Designing a minibinder against a Pseudomonadota thioesterase

The target was a thioesterase from Pseudomonadota, an enzyme of the kind that hydrolyzes thioester bonds. The site lay along its N-terminal stretch, which includes a strand, and a helix near its C-terminus.

Target sequence: MGKIDVSGVQVSETTFDQQPIMIDGQEVLEDWIDYNGHMNVAFYVLAFDRALDRVFDRIGIGVDYVARTNNSIFVLQNHVSYMNELKLGDPVSVSFQLLDHDAKRFHYFLRMYHGQEQYLAATAEQLAIHVSLDSRRSAPFPPDIAQNLATLGAAHARLPLPENAGARIGLTRKSAA

Starting binder, 66 residues: MKMKKDVTIDISTFYEDGKLMYFAAVVIKEQAEGEDNARYRRFNITAKSLPDLLKAIILVLERALR

In silico complex, binder last:
């Protein structure tokens, strides 16, 4: 009820609020555990990637988009920081915050939390690019996707910049100046 | 309850299979008075002609801004 169908016109609606997109429902699996009983660093990346797939569905660039258009998203950079360990069976939540975008790329920050205790376990800062699999070259987002990103960016613009966004790998020292 | 509603409309054209197509993004920022958070409602509209696109924009706005 309330939807208007105009002949020959396609209309879709998506809603974003001013909070990071939260993805729940993962837990640490037995195959993810090293002999110390803690989640192996490689599987933090896998858990981030699985959460990101669900975010991509929300933005309209997920599996159905790839199948329909033969366009996809490639990650160009991934900076992962590990703060706390996770153990077998721990619930996992991931947040997504859009930081920036342009005609064919987007930059975002992911946070992994223990899903019950709510402590921060890890972060991932990523740069990703839209690619045509037909040409195997980067390509601009189509208009609907570009506008989804613009709307999400506007929704997230008032969020604080993540404290460690733009961090470089290295040793932290007092300023020498 | 008083809701502030700000509307942004972006219209563009593109080609699909060699045919000119028309696209609009209608974004409505909704914010209750006294609330810090806002909700963004985004409508993607694609049409084969400009008049049909404009008709659809009108209908979206009439429902969303009530």
């Amino acid at each position: 009820m309330g939807k208007i169908d105009v002949s020959g016109v396609q209309v879709s609606e998506t809603t974003f609020d001013q909070q990071p997109i939260m993805i729940d429902g993962q837990e640490v699996l037995e195959d993810w555990i090293d002999y110390n009983g803690h989640m192996n660093v490689a599987f933090y990346v896998l858990a981030f990637d699985r959460a990101l797939d669900r975010v991509f569905d929300r933005i309209g660039i997920g599996v159905d988009y790839v199948a329909r258009t033969n366009n996809s998203i490639f990650v160009l950079q991934n900076h992962v920081s590990y703060m706390n360990e996770l153990k077998l069976g721990d619930p996992v939540s991931v947040s997504f915050q859009l930081l920036d975008h342009d005609a064919k790329r987007f930059h975002y920050f992911l946070r992994m939390y223990h899903g019950q205790e709510q402590y921060l376990a890890a972060t991932a800062e990523q740069l990703a690019i839209h690619v045509s699999l037909d040409s195997r070259r980067s390509a601009p987002f189509p208009p609907d996707i570009a506008q989804n990103l613009a709307t999400l960016g506007a929704a997230h613009a008032r969020l604080p910049l993540p404290e460690n966004a733009g961090a470089r790998i290295g040793l932290t020292r007092k300023s020498a100046a | 309850m008083k809701m502030k509603k700000d509307v942004t409309i972006d219209i563009s054209t593109f080609y699909e299979d060699g045919k000119l197509m028309y696209f609009a993004a209608v974004v409505i920022k909704e914010q209750a008075e006294g609330e810090d958070n806002a909700r963004y409602r985004r409508f993607n509209i694609t049409a084969k002609s400009l008049p049909d696109l404009l008709k659809a924009i009108i209908l979206v706005l009439e429902r969303a801004l009530r």

None of these binders was made or tested, so every structure and binding effect here is a prediction. Each trial changed the working design, meaning the best binder so far, and was compared with it. The first working design was the starting binder, which had no reliable pose on the target.

Trial 1. Y40K+R41E made predicted binding weaker. The changes replaced an aromatic ring with a positive charge and reversed the charge next door, both in the binder's third strand. Neither version docked convincingly, so contacts could not explain the drop.

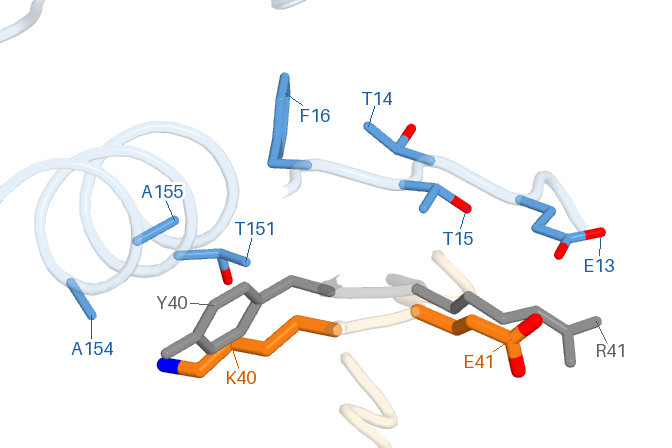
Y40K+R41E near target E13 to F16, T151, A154 and A155, with old side chains gray, new ones orange and target residues blue. Here and below, any dashes link polar atoms that lie close in one sampled model; the text counts only contacts that most of the models share.

Trial 2. F23V+R39K scored below the working design. It shrank a hydrophobic side chain in the second strand and swapped one basic residue for another in the third. With the pose still uncertain, the cause was unclear.

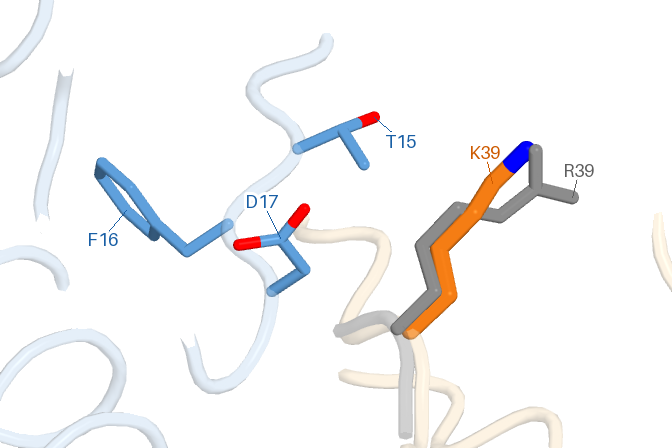
R39K with target T15, F16 and D17.

Trial 3. With F14E+R41D, predicted binding was weaker. Acids replaced an aromatic residue in the first strand and an arginine in the third, and again there was no dependable pose to interpret.

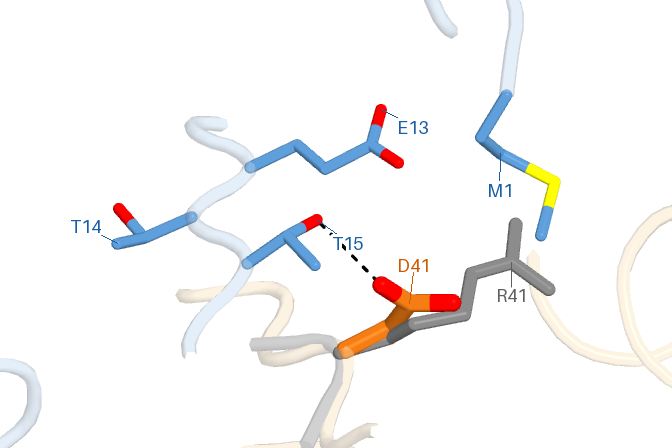
R41D with target M1, E13, T14 and T15.

Trial 4. N37Q scored about level with the working design. The longer amide, in a binder loop, was modelled hydrogen bonding to target Q19. That contact brought no clear benefit, and N37 stayed.

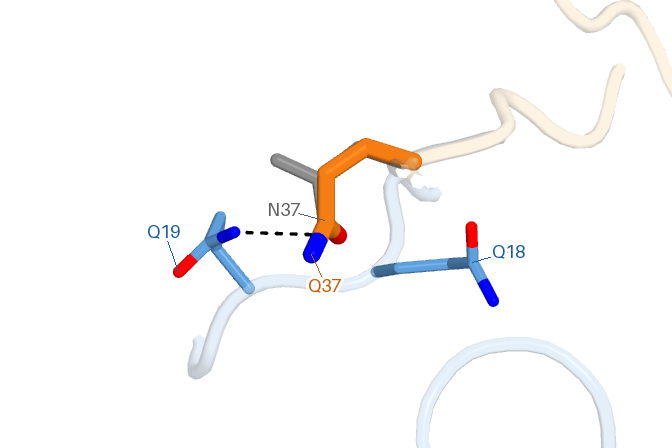
N37Q with target Q18 and Q19.

Trial 5. F14E alone left predicted binding essentially unchanged. The pose remained unresolved, and F14 was retained. This suggested that the drop in trial 3 involved R41D, by itself or through the combination.

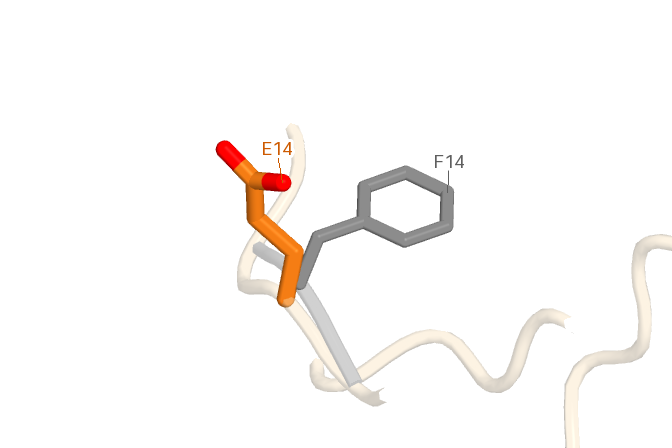
F14E, with the old binder laid onto the new pose and no target residue close enough to be drawn.

Trial 6. K48D+D52S gave stronger predicted binding and became the working design. A credible pose now appeared. Binder D48, in the loop after the third strand, lay against target G8 and formed a backbone-to-backbone hydrogen bond with it, while S52 in the helix brushed target V6, S7 and V9. A small, neutral serine may suit that uncharged stretch better than aspartate, though the two changes were never separated.

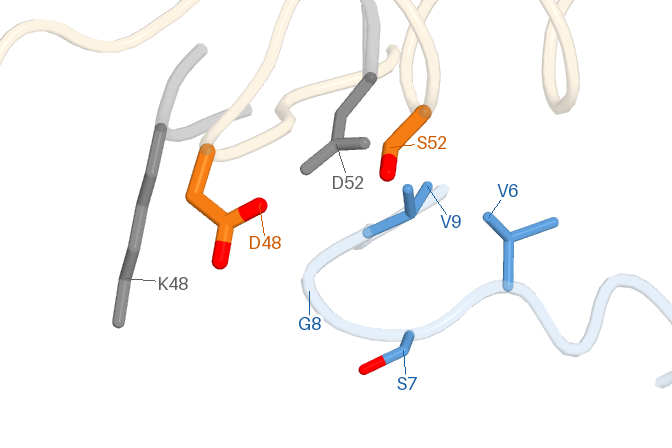
K48D+D52S with target V6, S7, G8 and V9.

Trial 7. A47Y+R63Y scored below the new working design. Binder A47, in the third strand, had grazed target G8 and V9, and R63 in the helix had rested against target M1 and I4. With both tyrosines in place, the pose was no longer reliable. Crowding at 47 or loss of the flexible arginine could have been responsible.

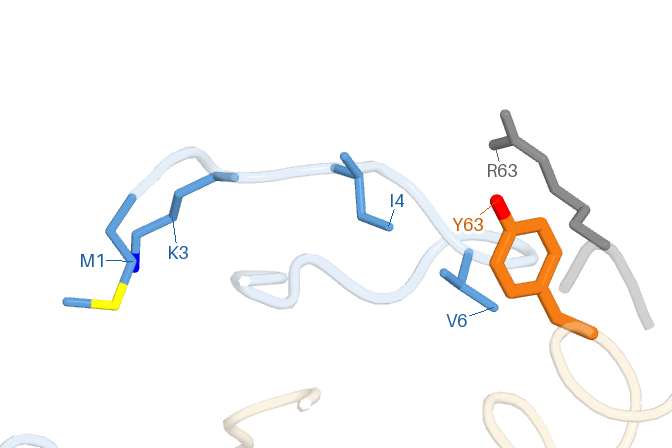
R63Y with target M1, K3, I4 and V6.

Trial 8. Predicted binding weakened with R41V+I45F. In the third strand, binder R41 had formed a salt bridge with target E13, and I45 had packed against target V11. Valine cannot pair with an acid, and phenylalanine is bulkier than isoleucine. Either might explain why the binder no longer docked convincingly.

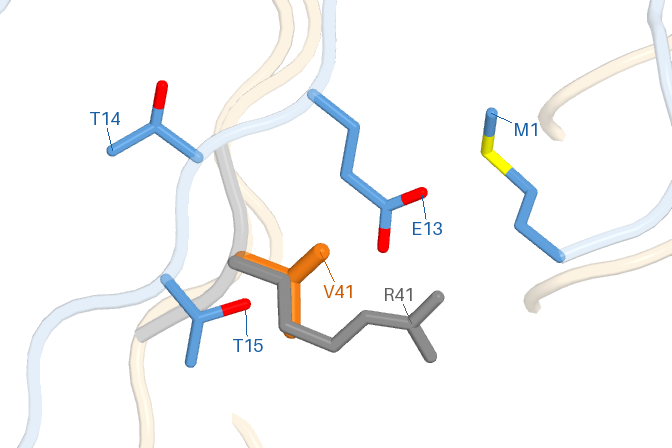
R41V with target M1, E13, T14 and T15.

Trial 9. D36N+R41D also scored below the working design. The pose became uncertain. Binder loop residue D36 had made only glancing contact with target Q18 and R158, whereas R41D put a negative charge where arginine had paired with target E13. Repulsion was a plausible cause, consistent with trials 1 and 3, although position 41 was never changed alone.

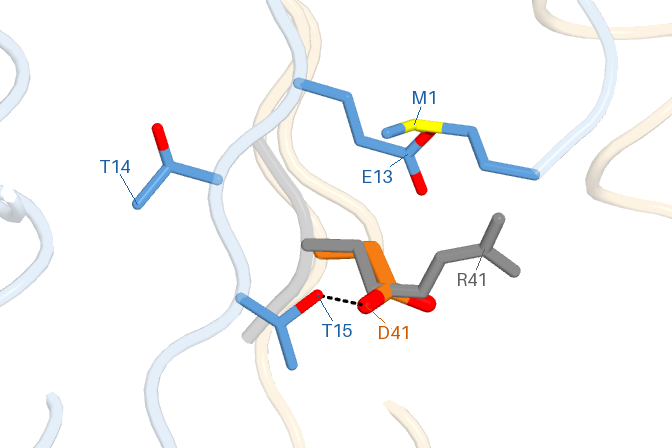
R41D with target M1, E13, T14 and T15.

Trial 10. N44R made predicted binding far stronger and was carried forward. This third-strand position kept its backbone pairing with target S12, and the longer, positive side chain reached the target helix, packing against D144 and forming a salt bridge with it. Binder R42 traded its hydrogen bonds to target N148 and T151 for bonds to D144, and binder D10 settled against target Q147. The gain probably came from tying one residue to both the target's strand and its helix.

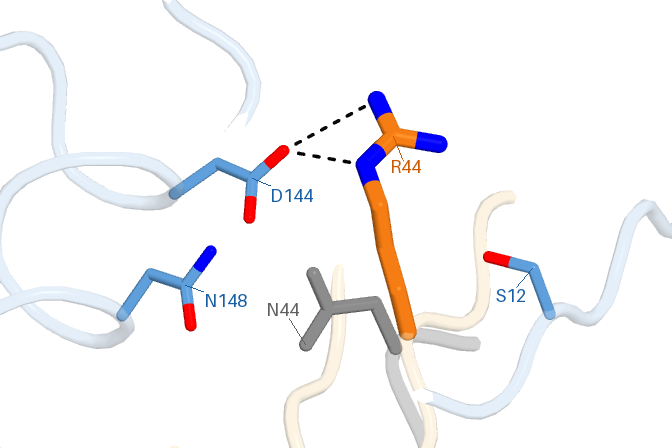
N44R with target S12, D144 and N148.

Trial 11. E33D+N37S made little difference to predicted binding and was not kept. Both changes shortened side chains in a binder loop. Position 33 had no consistent target contact either way, and position 37 went from skimming target Q18 and Q19 to skimming only Q18. These residues seemed peripheral.

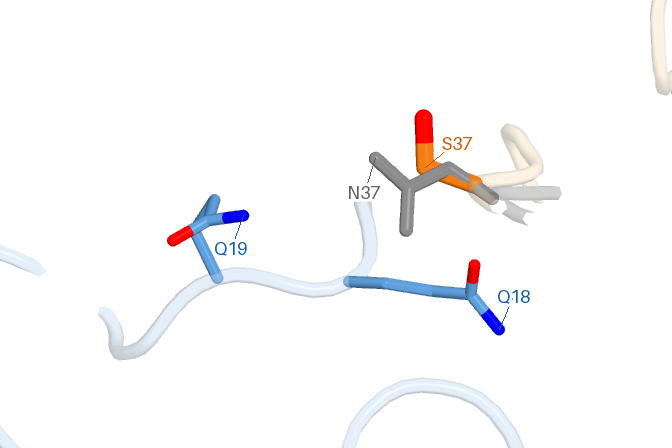
N37S with target Q18 and Q19.

Trial 12. D10T+R42N scored above the working design and replaced it. In the first strand, T10 made lighter contact with target Q147 than D10 had. In the third, N42 preserved the backbone pairing with target T14, gave up the arginine's bonds to target D144 and Q147, and hydrogen bonded to target N148 and T151. Binder F14 and F23 gained packing on target P143, and F23 also on Q147. A compact amide may fit this polar patch better, but the credit belonged to the pair. Binder R44 lost its salt bridge to D144, so that charge pair was apparently dispensable.

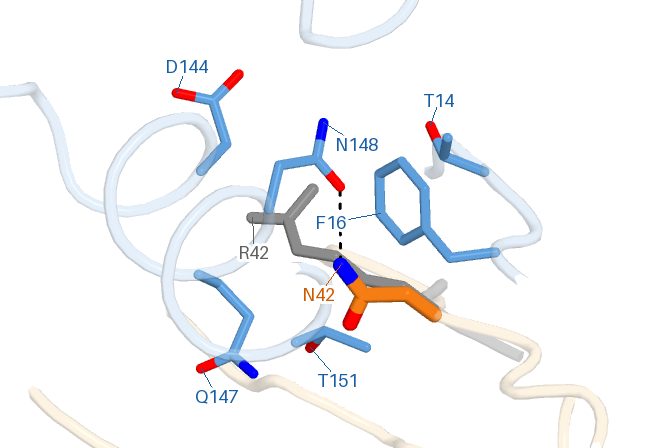
R42N with target T14, F16, D144, Q147, N148 and T151.

Trial 13. With N42Q+R63E, predicted binding was far weaker. Binder Q42 kept the asparagine's contacts and added target Q147, although neighboring R44 stopped packing on target S12. Binder R63 had packed against target M1, G2 and I4 and hydrogen bonded to the backbone of G2 and K3, while E63 retained only the M1 contact. Glutamate cannot donate hydrogen bonds to backbone carbonyls as arginine can, which made 63 the likelier culprit without clearing 42.

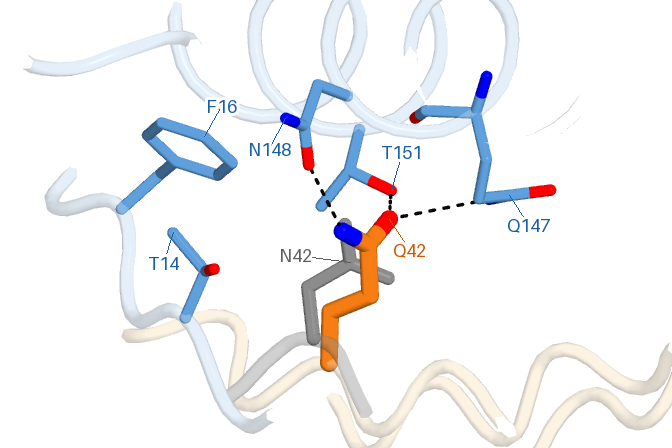
N42Q with target T14, F16, Q147, N148 and T151.

Trial 14. R44Y+A47F scored far below the working design. Binder Y44 kept the backbone pairing with target S12 and still engaged target D144, Q147 and N148, but lacked the arginine's packing on S12 and hydrogen bond to target T14. Binder F47 packed against target V9. Other contacts shifted too, with binder F14 leaving target P143 and binder Y40 leaving target A154. The two rigid rings may have nudged the binder out of its fit.

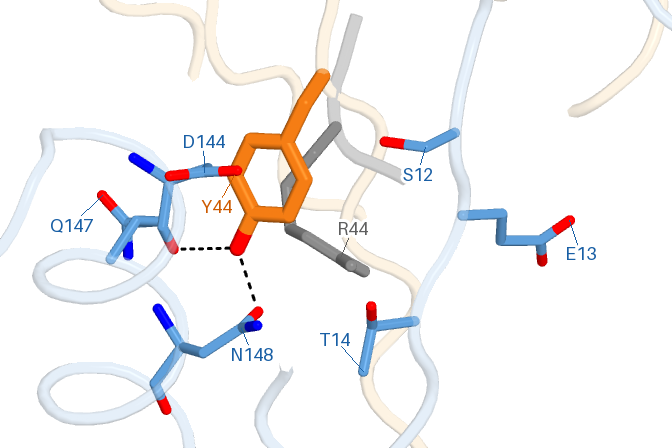
R44Y with target S12, E13, T14, D144, Q147 and N148.

Trial 15. D36E+A47R weakened predicted binding by a wide margin. The backbone of binder D36 had hydrogen bonded to target R158, whereas E36 only grazed target Q18. Binder R47 barely reached target V9 and Q10. On either side of it, binder T46 and D48 lost their backbone bonds to target Q10 and G8, suggesting that this end of the strand pairing had loosened.

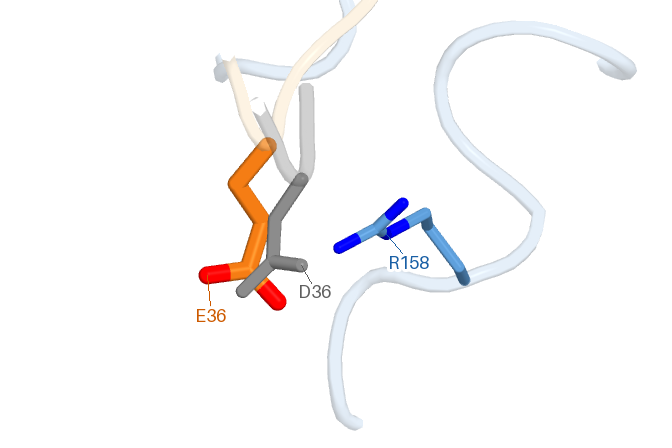
D36E with target R158.

Trial 16. F23L+V27L came in far below the working design. In the second strand, binder F23 had covered target P143, D144 and Q147, but leucine made only faint contact with P143. Binder L27 packed against target T151, while binder F14 lost P143, Y40 lost target Q18, and D36 lost its bond to target R158. Aromatic rings sit well on proline, so removing one probably hurt, though the larger L27 may have contributed.

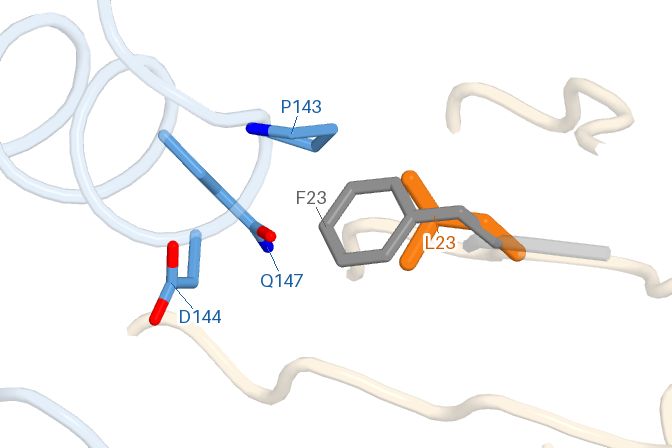
F23L with target P143, D144 and Q147.

Trial 17. A47I produced weaker predicted binding. Isoleucine packed against target V9, and the binder gained hydrophobic contacts with target V6 and V11. However, as in trial 15, binder T46 and D48 lost their backbone bonds to target Q10 and G8. This single change suggested that extra bulk at 47 costs more than its packing returns, in line with the tyrosine, phenylalanine and arginine variants.

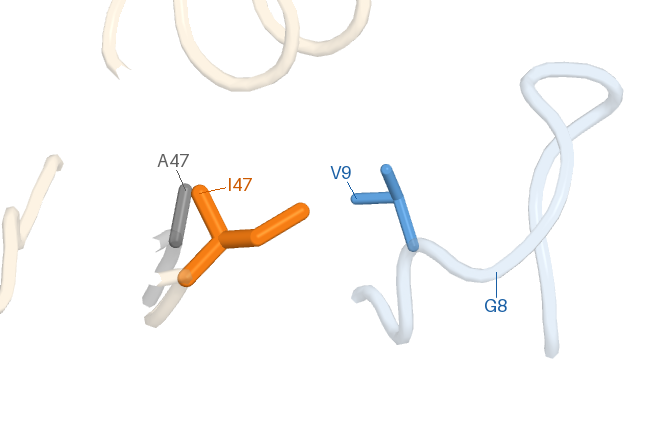
A47I with target G8 and V9.

The best design overall came from trial 12 and carried D10T+R42N+N44R+K48D+D52S. It scored far above the starting binder and had a confidently predicted interface.

Final binder: MKMKKDVTITISTFYEDGKLMYFAAVVIKEQAEGEDNARYRNFRITADSLPSLLKAIILVLERALR

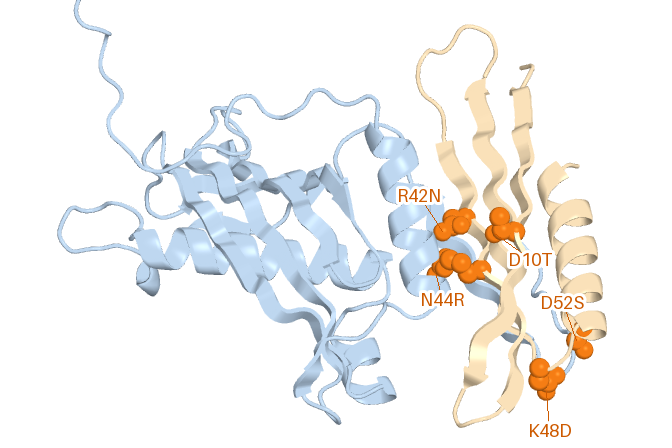
The whole final complex, with the target pale blue, the binder pale orange and side chains that differ from the start as orange spheres.

For this target, the predictions favor a binder strand that pairs with the target's N-terminal strand. Binder Y40, N42, R44, T46 and D48 made backbone bonds to target F16, T14, S12, Q10 and G8, respectively. From that strand, the favored side chains reach the target helix: a long hydrogen-bond donor at 44 for D144 and N148, a short amide at 42 for N148 and T151, and an aromatic ring at 40 for T151, A154 and A155. They also favor a positive charge at binder 41, opposite target E13, and a small residue at 47.

Around this core, the predictions favor an aromatic ring at binder 23 over target P143, a small polar residue at binder 52 near target S7, and arginine at binder 63 against the target's N-terminus. Binder I45, A56, L59 and V60 supplied hydrophobic packing on target V11, V9 and I4. Apart from 44 and 47, these preferences rest on paired changes or modelled contacts and are less certain. The things to avoid are acids at binder 41 or 63, bulk at 47, and extra packing that comes at the expense of the backbone pairing.